# Designing a minibinder for TsaE

The target is the tRNA threonylcarbamoyladenosine biosynthesis protein TsaE from a Bacteroidota bacterium.

Target sequence: MVFKVVDLEQSFPLMMDYLLSQDQQKNIYLLKGDLGSGKTTFVKEFVQYLGGEGVHVDSPTFSIVNTYDFTGKIIHHFDLYRLESLEEIEDIGFMEYIDSGNTCFIEWPEKIAEFLPIERVVHIGITVSLNECREYSFS

Starting binder, 69 residues: GLSSRTFRFFLRWGFRQSPEQAYRVGLILAEREGRPAAAAFFREMLERKEVFEDFEAFERAVEERYARR

Computed backbone of the complex, before any changes:
């Protein structure tokens, strides 16, 4: 499924309708895109859409994982860019977050993506065009 | 390379999901570590759909393959 987006605020409800129509097991979101493509912004819009308007969503580049707890929902938001090995991924307790069954967003997921339970995974690709339009792919 | 503790941890994590997932995890790890005997073992397990009595039996079989040169 692909969305070509000029105005994210207008298009986000349509993308959410698509994502929420998926099997409820689908709750691990792998965010792929170049630096500055809008990965963290997507997570922010997602949290706000679900009623988290007061939640501060920031890049977890340095914290590695941020957890958002709002309106009876828990979301774990990872940035694995700075982790160099599977040992480091194990050391942060990553598998325990996955095993919790809570919704997870994972920026820079390449080192771990192949190990994740396929039935839970949605791949989200974000690309930026020359006119600052974004293309969101869901697979 | 990957430490044996971390390798074992990922295999056990996969095994809790299913034997097939453990074999898939093991194949990925063996290929990343350049261990052709171990990779061949995991491919065979996936093809034959082997079942081990428990994780400890599976782990012993894996360790034997990692000891090969």
């Amino acid at each position: 499924m692909v969305f070509k987006v000029v105005d994210l605020e207008q298009s986000f409800p349509l993308m959410m309708d698509y994502l929420l129509s998926q099997d409820q097991q689908k709750n691990i979101y792998l965010l792929k895109g170049d630096l500055g493509s809008g990965k963290t912004t997507f997570v922010k819009e997602f949290v706000q859409y679900l009623g988290g308007e007061g939640v501060h969503v920031d890049s977890p580049t340095f914290s590695i994982v941020n957890t958002y707890d709002f309106t009876g929902k828990i979301i774990h938001h990872f940035d694995l860019y700075r982790l160099e090995s599977l040992e480091e991924i194990e050391d942060i307790g990553f598998m325990e977050y996955i095993d919790s069954g809570n919704t997870c967003f994972i920026e820079w997921p390449e080192k771990i993506a192949e190990f994740l339970p396929i039935e839970r995974v949605v791949h989200i690709g974000i690309t930026v065009s020359l006119n600052e339009c974004r293309e969101y792919s869901f697979s | 390379g990957l430490s044996s503790r971390t390798f074992r941890f990922f295999l056990r994590w996969g095994f809790r999901q299913s034997p097939e997932q453990a074999y898939r995890v093991g194949l990925i790890l063996a290929e990343r570590e350049g261990r052709p005997a171990a990779a061949a073992f995991f491919r065979e397990m996936l093809e034959r759909k082997e079942v081990f009595e428990d994780f400890e039996a599976f782990e012993r079989a894996v360790e034997e393959r990692y000891a090969r040169r």

All structures and binding outcomes here are computational predictions, not laboratory measurements.

## The binder helices against target M95 and F115

The first variant changes F to Y at position 10 and V to I at position 25, and is predicted to outperform the starting design. On the binder's first helix, Y10 keeps the ring's contacts with target L86, M95, I112 and F115 and adds a hydrogen bond to the L86 backbone. On the second helix, I25 meets F115 as valine did. Binder S3 and R32 lose hydrogen bonds to the target backbone. The new hydroxyl may explain the gain, but the edits are not tested separately. Both carry forward in the incumbent, the best design so far.

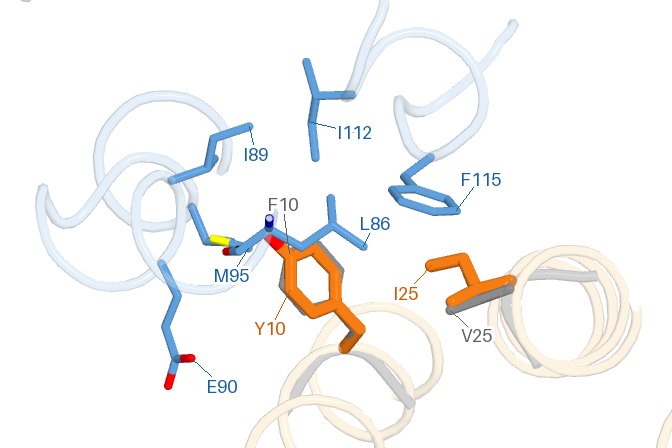
F to Y at position 10 and V to I at position 25 near target L86, M95, I112 and F115, with old side chains gray, new ones orange and target residues blue. The close-ups each come from a single predicted structure, whose polar contacts are dashed; the text counts only contacts that most of the models share.

For the mutant with F to V at position 9, predicted binding is enhanced. This first-helix residue lies against target E90 and M95 before and after, so the contact partners don't explain the gain. A compact side chain may simply fit better than a ring. V9 joins the incumbent.

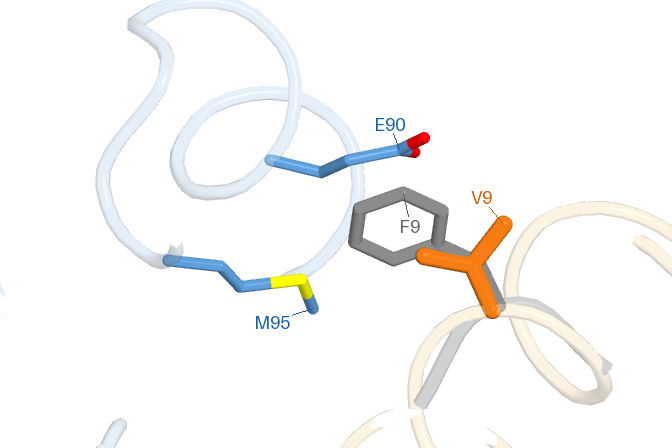
F to V at position 9, beside target E90 and M95.

With W to Y at position 13 and I to R at position 28, the binder is expected to bind far less tightly, and no reliable binding pose emerges. In the incumbent, W13 rests on target M95 and I98 and hydrogen-bonds to D99, while I28 lies against E114 and F115. Tyrosine shrinks the ring and moves its hydrogen-bond donor, and arginine brings charge next to a nonpolar contact. Either could be responsible, and neither is kept.

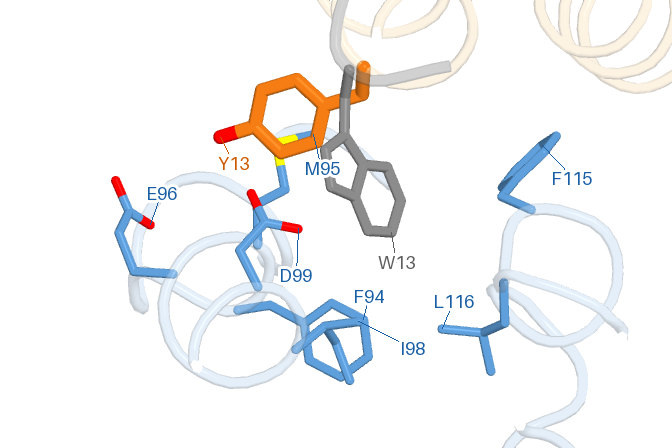
W to Y at position 13, laid onto the earlier design's pose, near target M95, I98, D99 and F115.

## Around target P117, D99 and M95

The variant with L to M at position 2 and Q to R at position 17 is predicted to engage the target more strongly than the incumbent. M2, in the binder's opening loop, touches target L86 as leucine did. Where Q17 only grazed target P117, the longer R17 lies against it and hydrogen-bonds to the F115 backbone, while binder Q21 gives up its own bond to that backbone. Arginine's reach is a plausible reason for the gain, though M2 may contribute. Both edits stay.

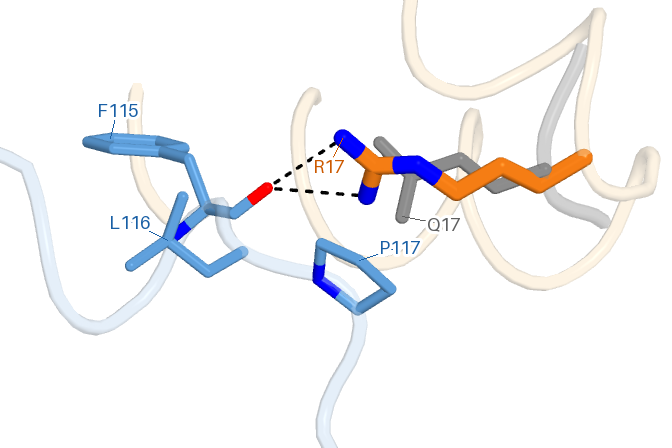
Q to R at position 17, beside target F115, L116 and P117.

Changing R to Y at position 16 gives a variant predicted to underperform the incumbent. R16, on the first helix, only brushes target D99 in this model, and tyrosine finds no lasting contact. Even a loosely placed positive charge may help near an aspartate, so losing it could explain the drop. R16 stays.

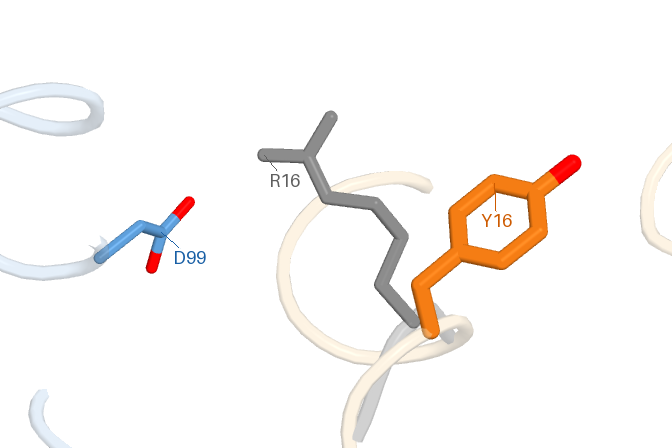
R to Y at position 16, near target D99.

For the mutant with V to Y at position 9, I to V at position 25 and I to A at position 28, predicted binding is greatly diminished. Y9 still meets target E90 and M95, V25 meets F115, and A28 meets E114 and F115. Binder T6 even gains a hydrogen bond to E90, and Y10 a contact with F115, so the partners don't explain the loss. My inference is that a ring fits poorly at 9, the smaller side chains cover F115 less well, or both. The incumbent stands.

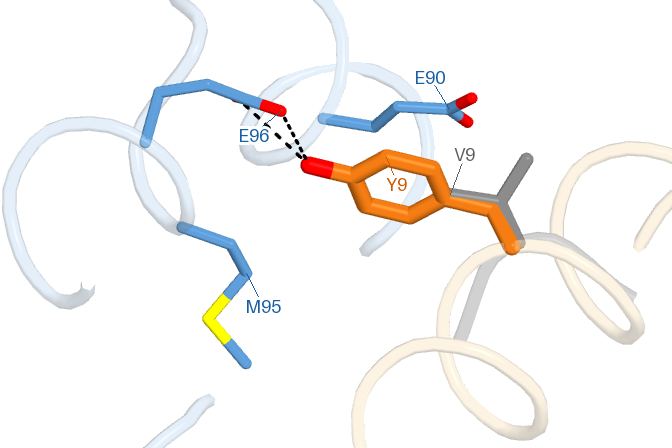
V to Y at position 9, near target E90, M95 and E96.

With Y to R at position 10 and R to L at position 16, the binder is expected to bind far less tightly, and it cannot be placed on the target with confidence. Arginine replaces a ring nestled among target L86, M95 and I112, where a charge would probably be costly to bury. Leucine also removes the positive charge near D99. Both edits are dropped.

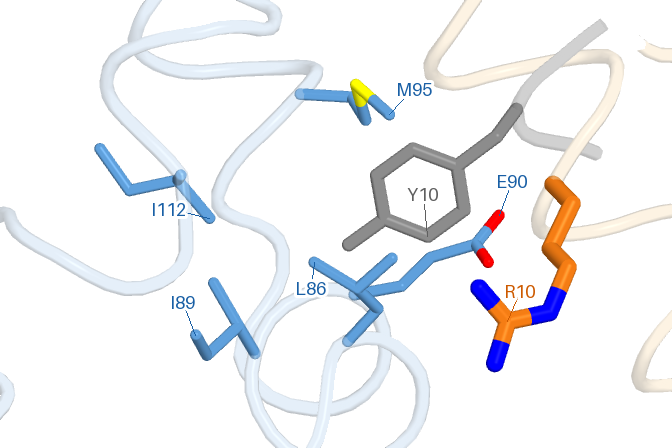
Y to R at position 10, near target L86, M95 and I112.

The variant with V to F at position 9 and R to Q at position 17 is predicted to engage the target much less strongly than the incumbent. F9 has the same partners as valine. Q17 touches target P117 but lacks the bond to the F115 backbone. Binder Q21 picks up bonds to the F115 and L116 backbones, while T6 loses target L86 and R32 loses F115. Both edits undo earlier changes, so the result fits a preference for V9 and R17 without isolating either. The incumbent keeps both.

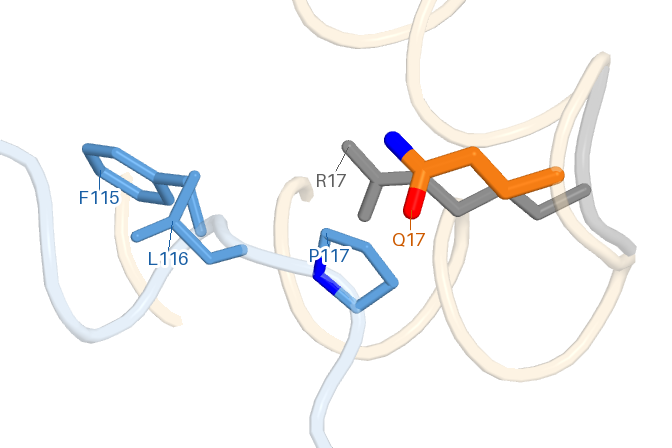
R to Q at position 17, beside target F115, L116 and P117.

## The binder's N-terminal end and target L86

Changing T to N at position 6 gives a variant predicted to rank below the incumbent. T6, early in the first helix, touches target L86 and E87, whereas asparagine touches only E87. Binder Y10 adds contacts with E90 and F115, and Q21 bonds to E119, but these do not compensate. Threonine's methyl group probably suits the nonpolar L86 better than an amide does, and T6 stays.

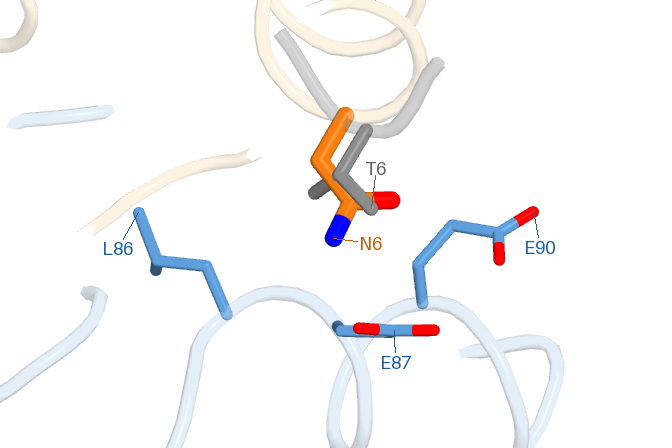
T to N at position 6, near target L86, E87 and E90.

For the mutant with T to D at position 6 and R to E at position 16, predicted binding is diminished. D6 loses target L86 and puts a negative charge beside E87, and E16 puts another beside D99. Repulsion is the likely cost at either site or both, despite a Y10 contact with target F115 and a new bond from binder R24 to the L116 backbone. Neither edit is kept.

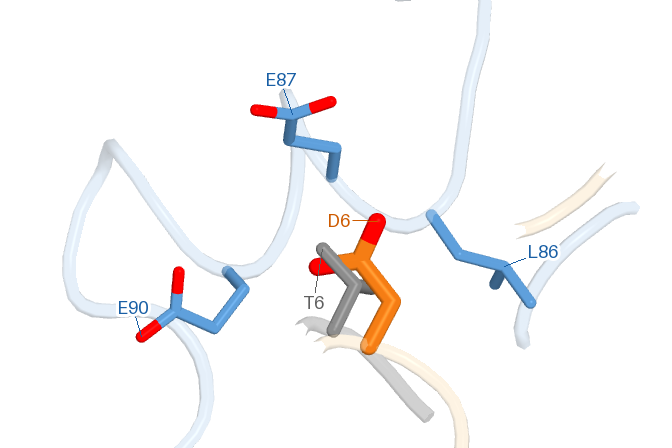
T to D at position 6, near target L86, E87 and E90.

With M to I at position 2 and I to L at position 25, the binder is expected to bind much less tightly. These look like mild swaps: I2 still touches target L86, and L25 still touches F115. However, binder W13 loses contact with F115. Different branching might shift how the helices settle, though the contacts explain little of so large a drop. M2 and I25 remain.

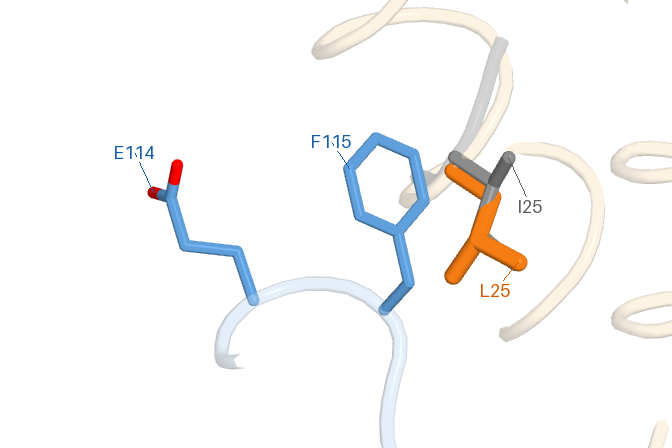
I to L at position 25, beside target E114 and F115.

## The first helix along target I98, D99 and E90

The variant with W to F at position 13 and I to A at position 28 is predicted to engage the target far less strongly than the incumbent. W13 here spans target F94, M95, I98 and F115 and bonds to D99. Phenylalanine keeps M95 and I98 and reaches P117, but loses the rest, having a smaller ring and no NH to donate. A28 keeps F115 but loses E114. Elsewhere, binder R17 loses its backbone bond and T6 leaves L86, while S3 and T6 bond to E87. Either edit could drive the loss, and both are discarded.

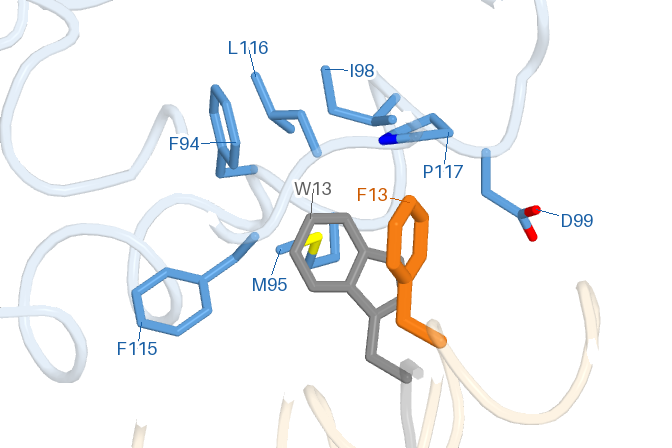
W to F at position 13, near target F94, M95, I98, D99 and F115.

Changing W to V at position 13 and I to N at position 28 gives a variant predicted to fall far below the incumbent, with no dependable pose. Valine has neither tryptophan's breadth nor its donor for target D99, and asparagine offers a polar amide where isoleucine covered F115. Losing nonpolar surface on both helices is a plausible cause. The incumbent is unchanged.

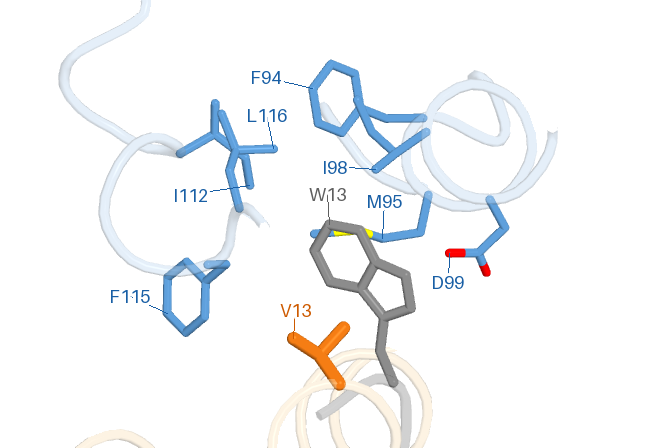
W to V at position 13, near target F94, M95, I98, D99 and F115.

For the mutant with R to D at position 5, T to N at position 6 and W to Y at position 13, predicted binding is sharply diminished, and the pose is uncertain. Binder R5 forms a salt bridge with target E90, which aspartate would be expected to repel. N6 is already unfavorable alone, and Y13 again removes the tryptophan. I28 is intact this time, but the other edits still prevent blaming position 13 alone. None carries forward.

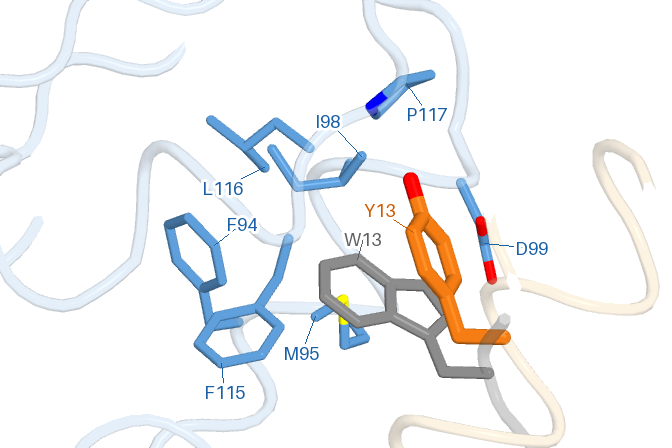
W to Y at position 13, near target M95, I98, D99 and F115.

With R to P at position 5 and Y to N at position 10, the binder is expected to bind far less tightly, again without a trustworthy pose. Proline gives up the salt bridge to target E90 and may disturb the first helix. Asparagine is probably too small and polar to replace tyrosine among L86, M95 and I112. R5 and Y10 stay.

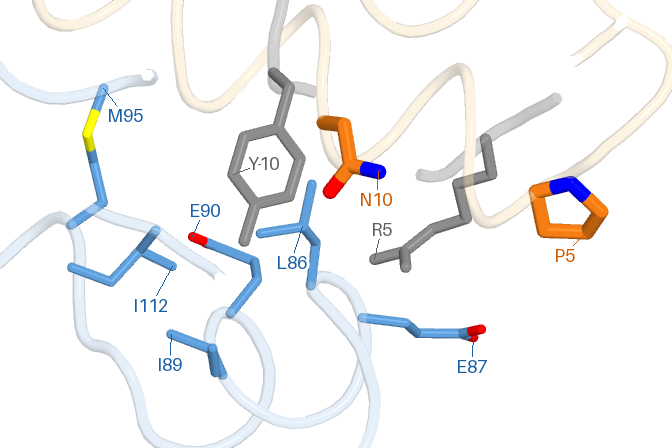
Y to N at position 10 and R to P at position 5, near target L86, E90, M95 and I112.

## Nonpolar contacts at target F115 and L86

The variant with I to F at position 25 and L to V at position 29 is predicted to engage the target less strongly than the incumbent. Both second-helix positions still touch target F115, but binder R32 loses that contact and T6 loses L86, while S3 gains a bond to E87. Enlarging one side chain and shrinking its neighbor may spoil the fit around F115. Neither edit is kept.

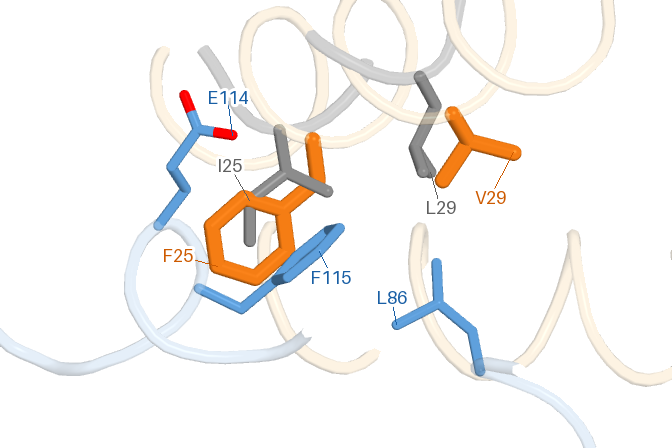
L to V at position 29 and I to F at position 25, near target E114 and F115.

Changing T to L at position 6, E to P at position 53 and Y to E at position 66 gives a variant predicted to outperform the incumbent. L6 keeps target L86 and E87 and extends to E90, plausibly laying more nonpolar surface against them. Position 53, in a loop, and position 66, on the fourth helix, make no persistent target contact before or after. L6 is thus the simplest explanation, though the other edits could act through the binder's fold. All three are kept.

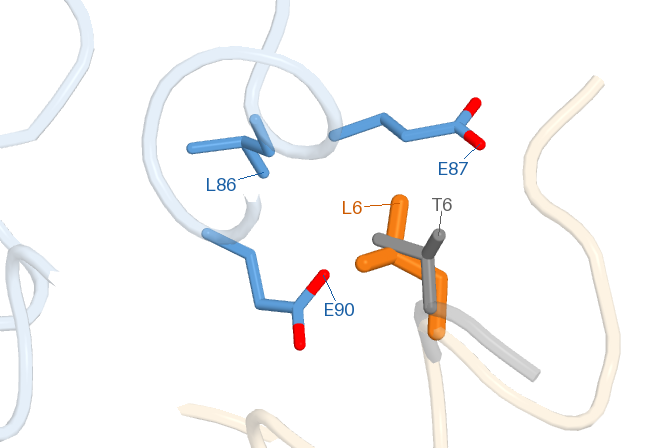
T to L at position 6, beside target L86, E87 and E90.

## What TsaE wants from a binder

That last variant is the best overall. It is predicted to bind far better than the starting design, with a confidently modelled interface.

Final binder: GMSSRLFRVYLRWGFRRSPEQAYRIGLILAEREGRPAAAAFFREMLERKEVFPDFEAFERAVEEREARR

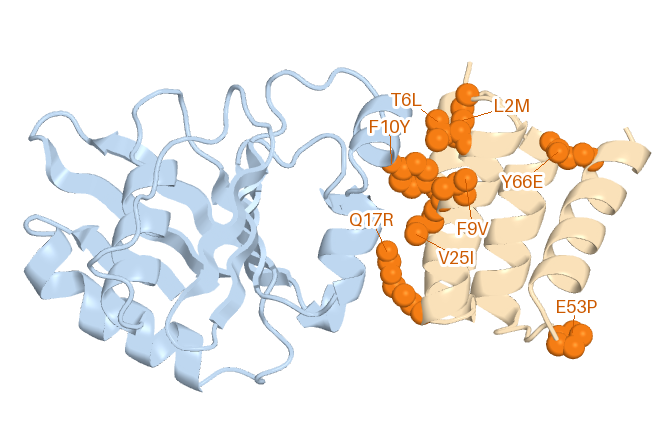
The final complex, with the target pale blue, the binder pale orange and side chains that differ from the start as orange spheres.

The predictions favor a nonpolar center built on binder Y10 and W13. Tyrosine covers target L86, M95, I112 and F115 while bonding to the L86 backbone, and tryptophan covers F94, M95, I98 and F115 while bonding to D99. Every variant replacing Y10 or W13 fares much worse, though each also carries other edits.

Around that center, the favored side chains are flexible M2 against target L86, aliphatic L6 across L86, E87 and E90, and compact V9 beside M95. On the second helix, I25, I28 and L29 surround target F115, and shape seems to matter as well as hydrophobicity.

At the rim, the models favor arginine. Binder R5, R16 and R32 pair with target E90, D99 and E114, while R17 bonds to the F115 backbone and R24 to those of E114 and L116. Binder Q21 adds a bond to E119.

The predictions argue against acidic residues facing the target's carboxylates, rings at position 9, asparagine at 6, and small or charged replacements at 10, 13 and 28. Only the effects of V9, Y16 and N6 are seen in isolation, so the other preferences are inferred from combined edits and modelled contacts.